User: What chemical problem does this site on the WYL domain-containing protein from Secundilactobacillus pose for a nanobody?

Model: It is largely loops and strands, mixing aromatic rings and prolines with charged groups and exposed backbone. A binder must cover the nonpolar parts without stranding the polar ones. All structures and outcomes here are computed, not measured.

User: These are the sequences, numbered sequentially rather than by an antibody scheme.

Target: MLPGGKKINYKFRYWAYPQTALDKLPNSRVTHTYPDGSVDIEGADLGAQGALLWVLSQGKNLKVIRPQSLVDLVKANLKATLAFYEDDAE

Starting nanobody: QVQLVESGGGSVQAGGSLRLSCAASGYTGSFAFMGWFRQAPGKEREGVAALFEENGVTYYADSVKGRFTVSLDNAKNTVYLQMNSLKPEDTALYYCAAQERRPGGRYSIDSAQYWGQGTQVTVSA

Backbone model:
């Protein structure tokens, strides 16, 4: 579970089709468009398990800006996952 | 060889409209983005608008938001810039730019691969 277990505001930077994120995140909105074609997406918190799963499924197309608790979970998951492949000499 | 050819420039009074076109030839795929830049005398070239086909996002510089609209005809590899409510400060040489798709690539309008020769837009007070 995300720390706190509360519904919290979130902000992502997103490089894939914005509608994919908007469809997954009810009542979310695009709040900024960048000159690299990415956008900021903000909204109300989702269930913690579903949010983490979906964020990880997006790979390099999504950066969590806030909350920090979600950032920390993503970092820990990616470090552990990457470690599986470092022993394969890549 | 990829070529970008702009058209639609000209002279217009403030408050008027123009529509720029840019046709791409020599490329059979779709671009990662196509867009418009401008350069006024004595100034640096600046990005005006771009359409990122990879994710469907349109980008506009703050100075043109609400007045300019970028669109793409994919079947013709042609990008358009509809310019409304033109101001004297919009006077510039307008360039079309495009970027090929790259696997895993991230893009910026500032580093496009291909550039047209430009079409002049002059807005009189």
């Amino acid at each position: 579970m995300l720390p706190g277990g509360k519904k919290i505001n979130y902000k992502f930077r997103y490089w894939a089709y914005p509608q994919t994120a908007l469809d997954k995140l009810p009542n979310s909105r695009v709040t900024h468009t960048y000159p690299d074609g990415s956008v900021d997406i903000e909204g109300a918190d989702l269930g913690a398990q579903g949010a983490l799963l979906w964020v990880l499924s997006q790979g390099k197309n999504l950066k969590v800006i806030r909350p920090q608790s979600l950032v920390d979970l993503v970092k820990a998951n990616l470090k552990a996952t990457l470690a599986f492949y470092e022993d394969d000499a890549e | 060889q990829v070529q970008l050819v702009e058209s639609g420039g000209g002279s217009v009074q403030a408050g008027g409209s123009l529509r720029l076109s840019c046709a791409a030839s020599g490329y059979t795929g779709s671009f990662a983005f196509m867009g418009w830049f401008r350069q006024a005398p004595g100034k640096e070239r600046e990005g005006v608008a771009a359409l990122f086909e990879e994710n469907g996002v349109t980008y506009y510089a703050d100075s043109v938001k609400g007045r300019f609209t970028v669109s793409l005809d994919n079947a013709k590899n042609t990008v358009y810039l509809q310019m409304n409510s033109l101001k004297p400060e919009d006077t510039a040489l307008y360039y079309c730019a495009a970027q090929e798709r790259r696997p895993g690539g991230r893009y910026s309008i500032d580093s496009a691969q291909y550039w047209g020769q430009g079409t002049q837009v002059t807005v009189s007070a």

The first variant changes the nanobody's Phe33 to Ala, Glu53 to Gln, Glu54 to Ser and Val57 to Leu. What happens?

Model: It is computed to be strongly unfavorable, with no reliable pose. In the parent sequence, CDR2's Val57 nestles against target Pro18, Gly37 and Val39, while Glu54's backbone hydrogen-bonds to target Tyr17. Leucine may crowd that patch, but four mutations obscure the cause.

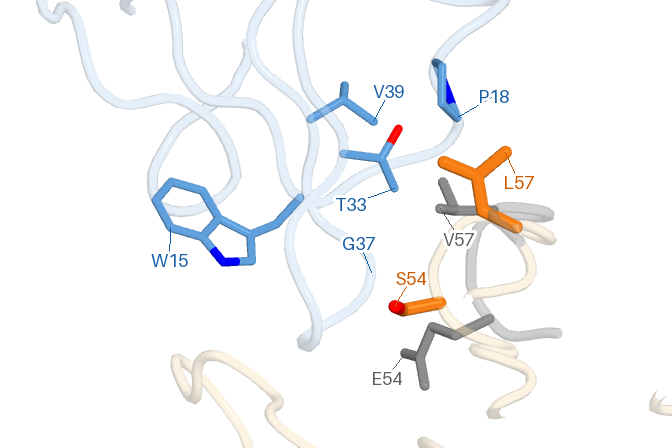
Val57 to Leu and Glu54 to Ser near target Pro18, Gly37 and Val39, with old side chains gray, new ones orange and target residues blue. These views use one predicted model apiece and draw its polar contacts as dashes; some don't hold up in repeat predictions, and the text doesn't count them.

User: What about Phe52 to Glu with Gly56 to Asp?

Model: The pair is computed to be very unfavorable. Phe52 lies against target Asp36 and Gly37, and Gly56 grazes target Tyr17. No dependable pose remains, perhaps because an acid replacing the ring repels Asp36.

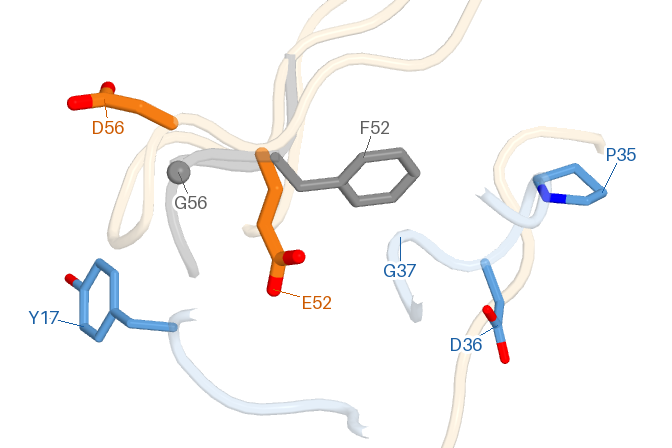
Phe52 to Glu and Gly56 to Asp, overlaid on the parent pose near target Tyr17 and Asp36.

User: Glu54 to Arg, Val57 to Leu, Tyr59 to Arg and Ser108 to Tyr?

Model: These are computed to be markedly unfavorable, leaving placement uncertain. Tyr59 covers target Thr33, Tyr34 and Pro35, a surface that flexible, charged arginine may match poorly.

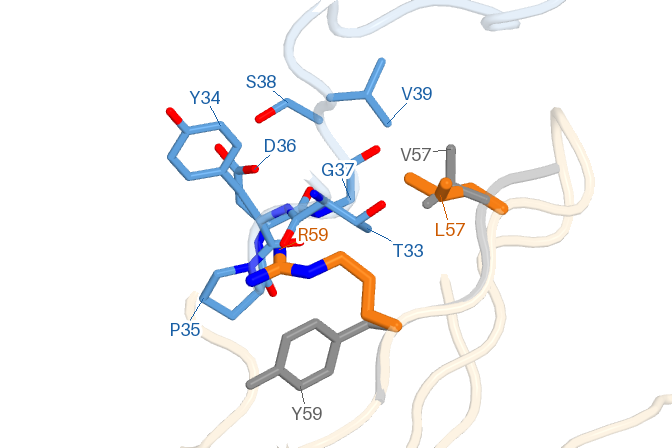
Val57 to Leu and Tyr59 to Arg, overlaid near target Thr33, Tyr34 and Pro35.

User: Asn55 to Gly, Thr58 to Ala, Tyr59 to Phe and Tyr107 to Ile?

Model: The result is computed to be highly unfavorable, without a trustworthy pose. Asn55 hydrogen-bonds to the backbone of target Trp15 and Gly37 and touches Ala16 and Tyr17. Glycine lacks its amide, a plausible cost.

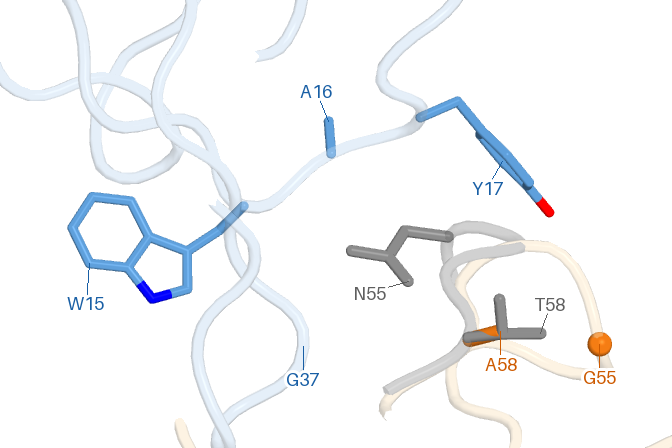
Asn55 to Gly and Thr58 to Ala, overlaid near target Trp15 and Gly37.

User: Tyr59 to His, Gly104 to Leu, Arg106 to Asn and Ser108 to His?

Model: This set is computed to be sharply unfavorable, and its pose is unresolved. CDR3's Arg106 rests on target Trp15 and hydrogen-bonds to target Lys60's backbone. Asparagine may be too short for both jobs, and position 59's ring shrinks too.

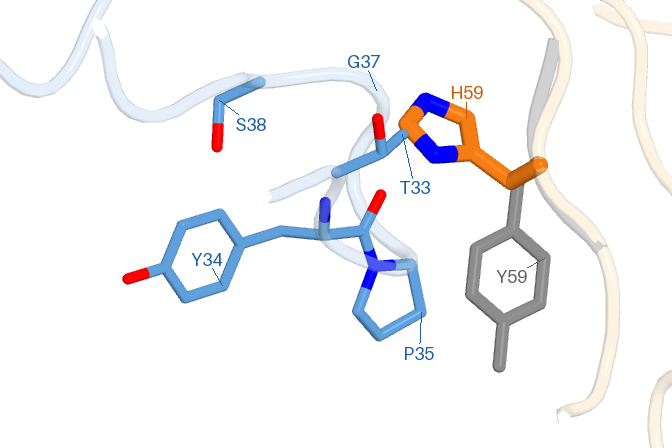
Tyr59 to His, overlaid near target Thr33, Tyr34 and Pro35.

User: Glu54 to Leu with Val57 to Leu?

Model: Together they are computed to be very unfavorable, with no credible pose. Position 54 bonds through its backbone, which leucine retains, so suspicion falls on crowding at 57, though that mutation is never tested alone.

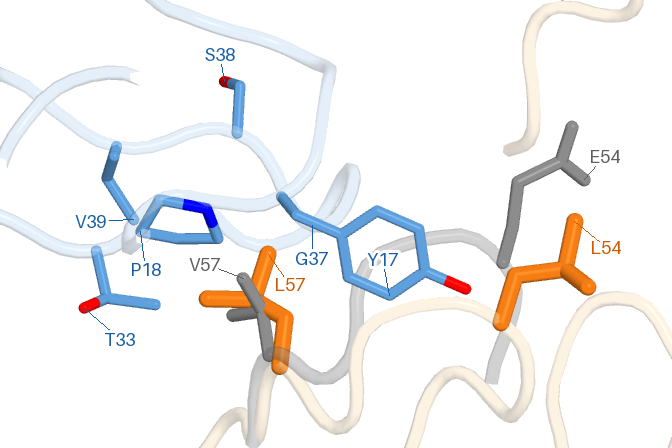
Val57 to Leu and Glu54 to Leu, overlaid near target Tyr17, Pro18 and Val39.

User: Glu53 to Gln with Ile109 to Leu?

Model: This variant is computed to be favorable and becomes the parent sequence. Leu109, like isoleucine, sits against target Pro35 and shares a backbone-to-backbone hydrogen bond with it. Position 53 still only brushes target Tyr17. These unchanged contacts don't explain the gain.

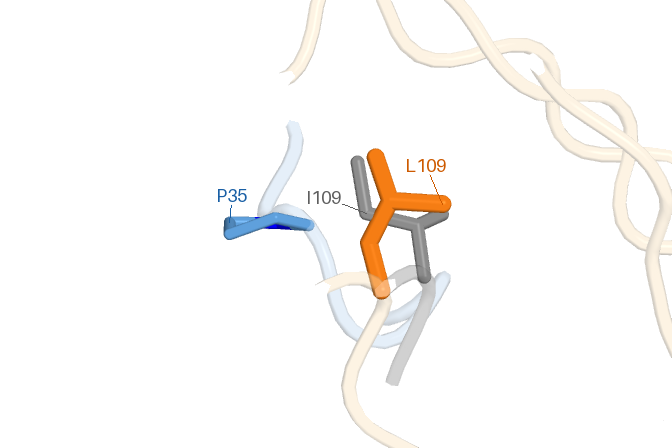
Ile109 to Leu beside target Pro35.

User: Ala32 to Gly, Glu54 to Ser, Glu100 to Lys and Ser111 to Asn?

Model: The combination is computed to be favorable, and all four carry forward. Position 54, by now just skimming target Tyr17, stays peripheral, and the others make no lasting contact. Nanobody Ser108, however, settles against target Asp36, suggesting an indirect adjustment of CDR3.

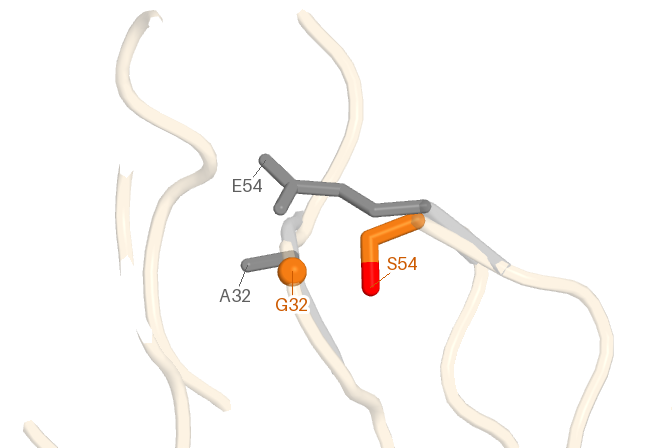
Glu54 to Ser and Ala32 to Gly, with no target residue close enough to draw.

User: Tyr59 to Ser with Ser108 to Val?

Model: Against the new parent sequence, this is computed to be strongly unfavorable, with no settled pose. Serine is probably too small to cover target Thr33 through Pro35, and valine removes a hydroxyl beside target Asp36.

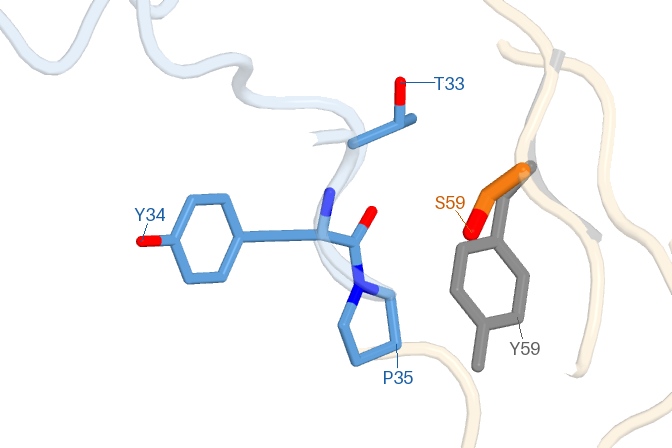
Tyr59 to Ser, overlaid near target Thr33, Tyr34 and Pro35.

User: Tyr59 to Trp with Leu109 to His?

Model: That pairing is computed to be highly unfavorable. Trp59 keeps tyrosine's target partners, but His109 loses the backbone bond to target Pro35 and hardly reaches it. This implicates position 109 without clearing tryptophan.

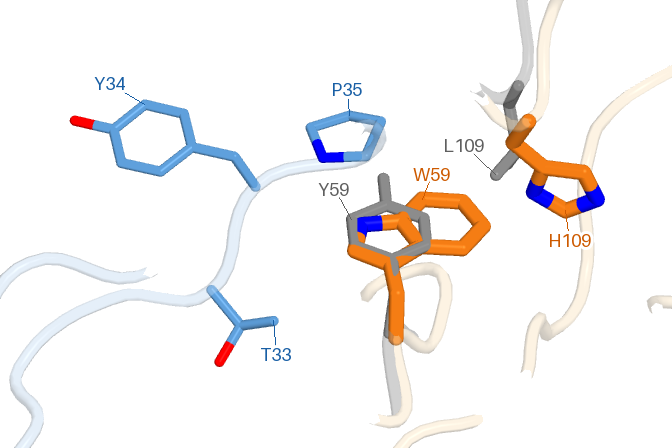
Tyr59 to Trp and Leu109 to His near target Tyr34 and Pro35.

User: Phe33 to Tyr with Pro103 to Gly?

Model: The effect is computed to be markedly unfavorable. Neither position steadily touches the target before or after, yet Ser108 loses contact with target Asp36. Trading rigid proline for glycine may loosen CDR3.

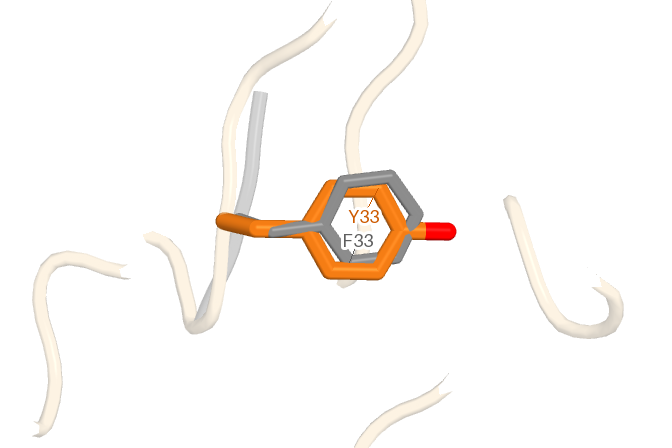
Phe33 to Tyr, with no target residue in range.

User: Thr58 to Leu, Lys100 to Glu, Arg101 to Pro and Gln113 to Asp?

Model: They are computed to be unfavorable. Only position 58 touches the target, glancing Thr33 either way. Ser54 gains a backbone bond to target Tyr17, but Ser108 leaves target Asp36 and Leu109 loses its bond to target Pro35. CDR3 may be reshaped.

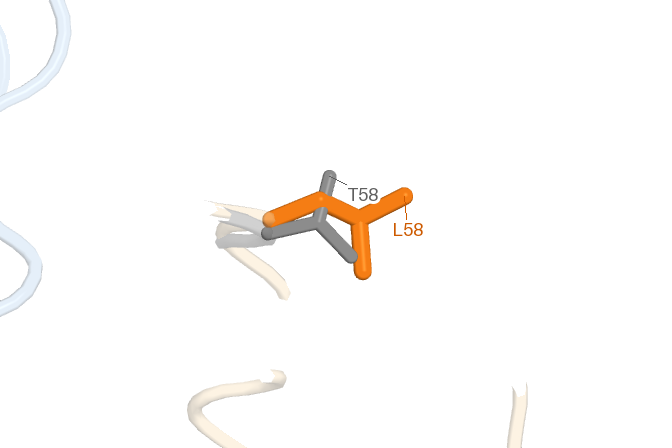
Thr58 to Leu, with no target residue near enough to show.

User: Phe52 to Trp, Tyr59 to Ile, Arg106 to Thr and Tyr107 to Phe?

Model: This group is computed to be very unfavorable and yields no convincing pose. Phe52 now spans target Pro35 through Gly37, and Tyr59 and Arg106 are also main contacts, so blame is unclear. Threonine removes a positive charge near target Lys60, but any relief appears outweighed.

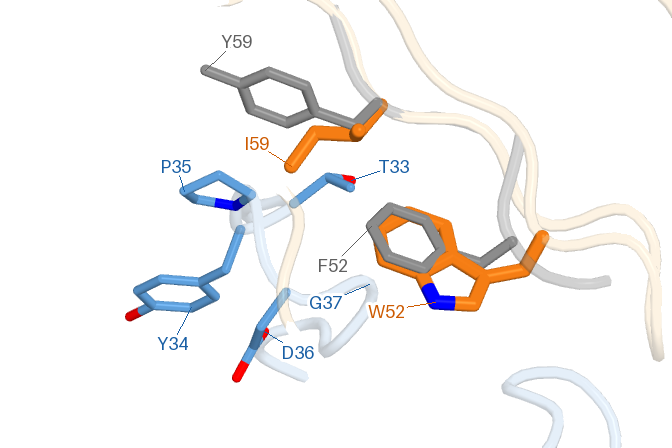
Phe52 to Trp and Tyr59 to Ile, overlaid near target Thr33 through Gly37.

User: Phe52 to Trp with Asn55 to Leu?

Model: The outcome is computed to be sharply unfavorable, with placement undetermined. Leucine's side chain cannot hydrogen-bond to target Trp15 and Gly37, and tryptophan may be too bulky for phenylalanine's place.

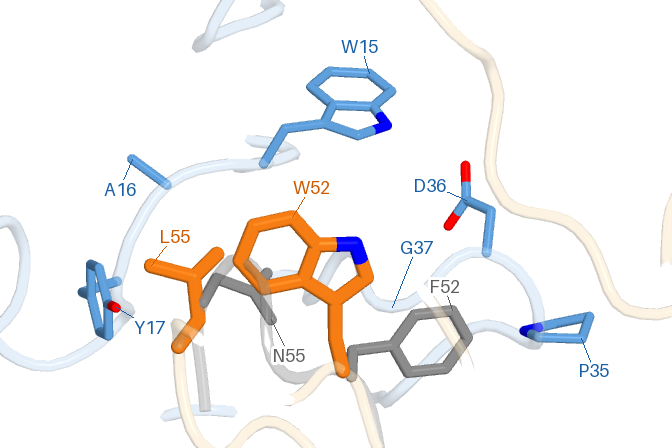
Asn55 to Leu and Phe52 to Trp, overlaid near target Trp15, Asp36 and Gly37.

User: Phe52 to Leu with Val57 to Lys?

Model: This is computed to be strongly unfavorable, and no clear pose emerges. Leucine gives up the flat ring over target Gly37, while lysine brings charge toward nonpolar target Pro18 and Val39. Either could matter.

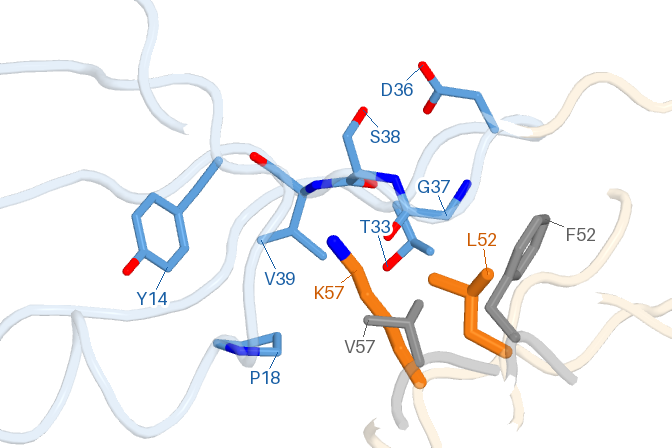
Phe52 to Leu and Val57 to Lys, overlaid near target Pro18, Gly37 and Val39.

User: Val57 to Ser, Tyr59 to Gly, Tyr107 to Lys and Ser108 to Leu?

Model: The four are computed to be highly unfavorable, leaving the pose in doubt. Shrinking positions 57 and 59 probably strips nonpolar cover from target Pro18, Val39 and Tyr34.

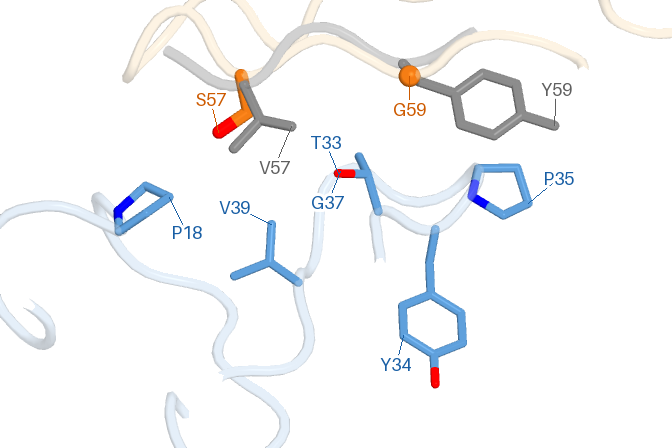
Tyr59 to Gly and Val57 to Ser, overlaid near target Pro18, Tyr34 and Val39.

User: Ser54 to Tyr with Leu109 to Tyr?

Model: The change is computed to be very unfavorable. Tyr54 gains a hydrogen bond to target Asp36's backbone, and Tyr109 keeps both interactions with target Pro35. But Asn55 loses target Tyr17 and Ser108 loses Asp36, so the rings may displace their neighbors.

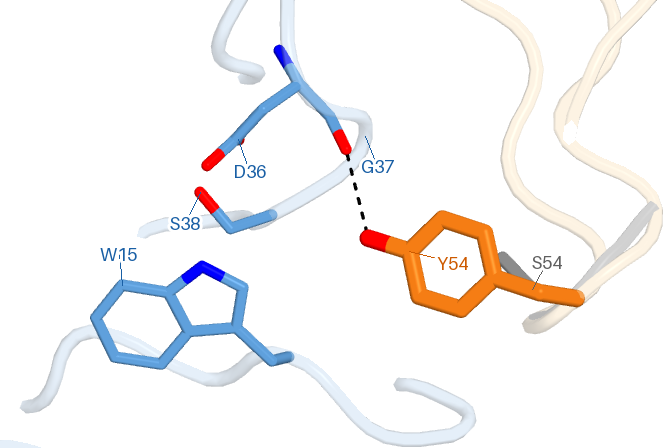
Ser54 to Tyr near target Trp15 and Asp36.

User: Ser54 to Asn with Leu109 to Tyr?

Model: Again the variant is computed to be markedly unfavorable. Asn54 only brushes target Trp15 and Tyr17, while Tyr109 touches target Pro35 without the backbone bond. Tyrosine at 109, common to both variants, may fit poorly.

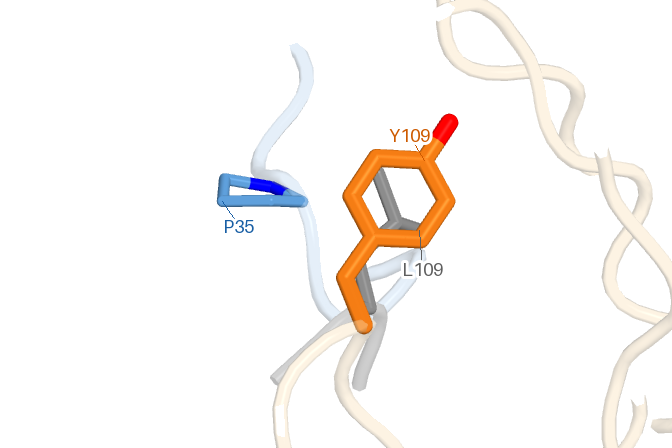
Leu109 to Tyr beside target Pro35.

User: Which design is best overall?

Model: The one carrying Ala32 to Gly, Glu53 to Gln, Glu54 to Ser, Glu100 to Lys, Ile109 to Leu and Ser111 to Asn. It is computed to be far more favorable than the start, with moderate confidence in its interface.

Final nanobody: QVQLVESGGGSVQAGGSLRLSCAASGYTGSFGFMGWFRQAPGKEREGVAALFQSNGVTYYADSVKGRFTVSLDNAKNTVYLQMNSLKPEDTALYYCAAQKRRPGGRYSLDNAQYWGQGTQVTVSA

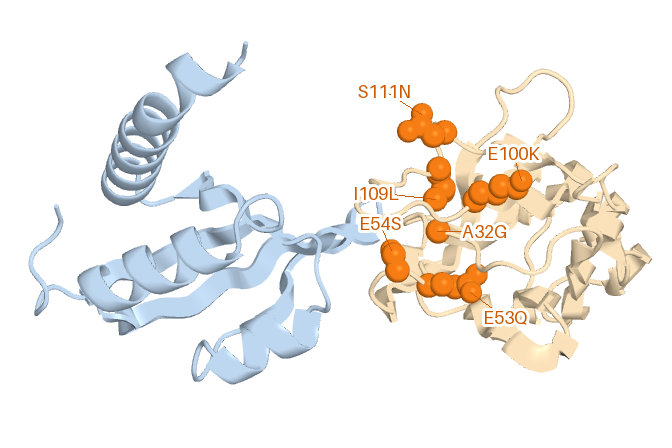
The final complex, target pale blue and nanobody pale orange, with mutated side chains as orange spheres.

User: What does this target want from a binder?

Model: In CDR2, the predictions favor a phenyl ring at 52 over target Pro35 through Gly37, an amide at 55 bonding to target Trp15 and Gly37, compact valine at 57 against target Pro18 and Val39, and tyrosine at 59 along target Thr33 through Pro35.

In CDR3, they favor Gly104 and long Arg106 hydrogen-bonding to target Lys60, with the arginine also against target Trp15. They also favor small, polar Ser108 beside target Asp36 and aliphatic Leu109 holding target Pro35 by side chain and backbone.

Because mutations always come in groups, each preference is an inference. The predictions argue against resizing or charging the CDR2 contacts, placing rings at 109, and adding or removing prolines in CDR3.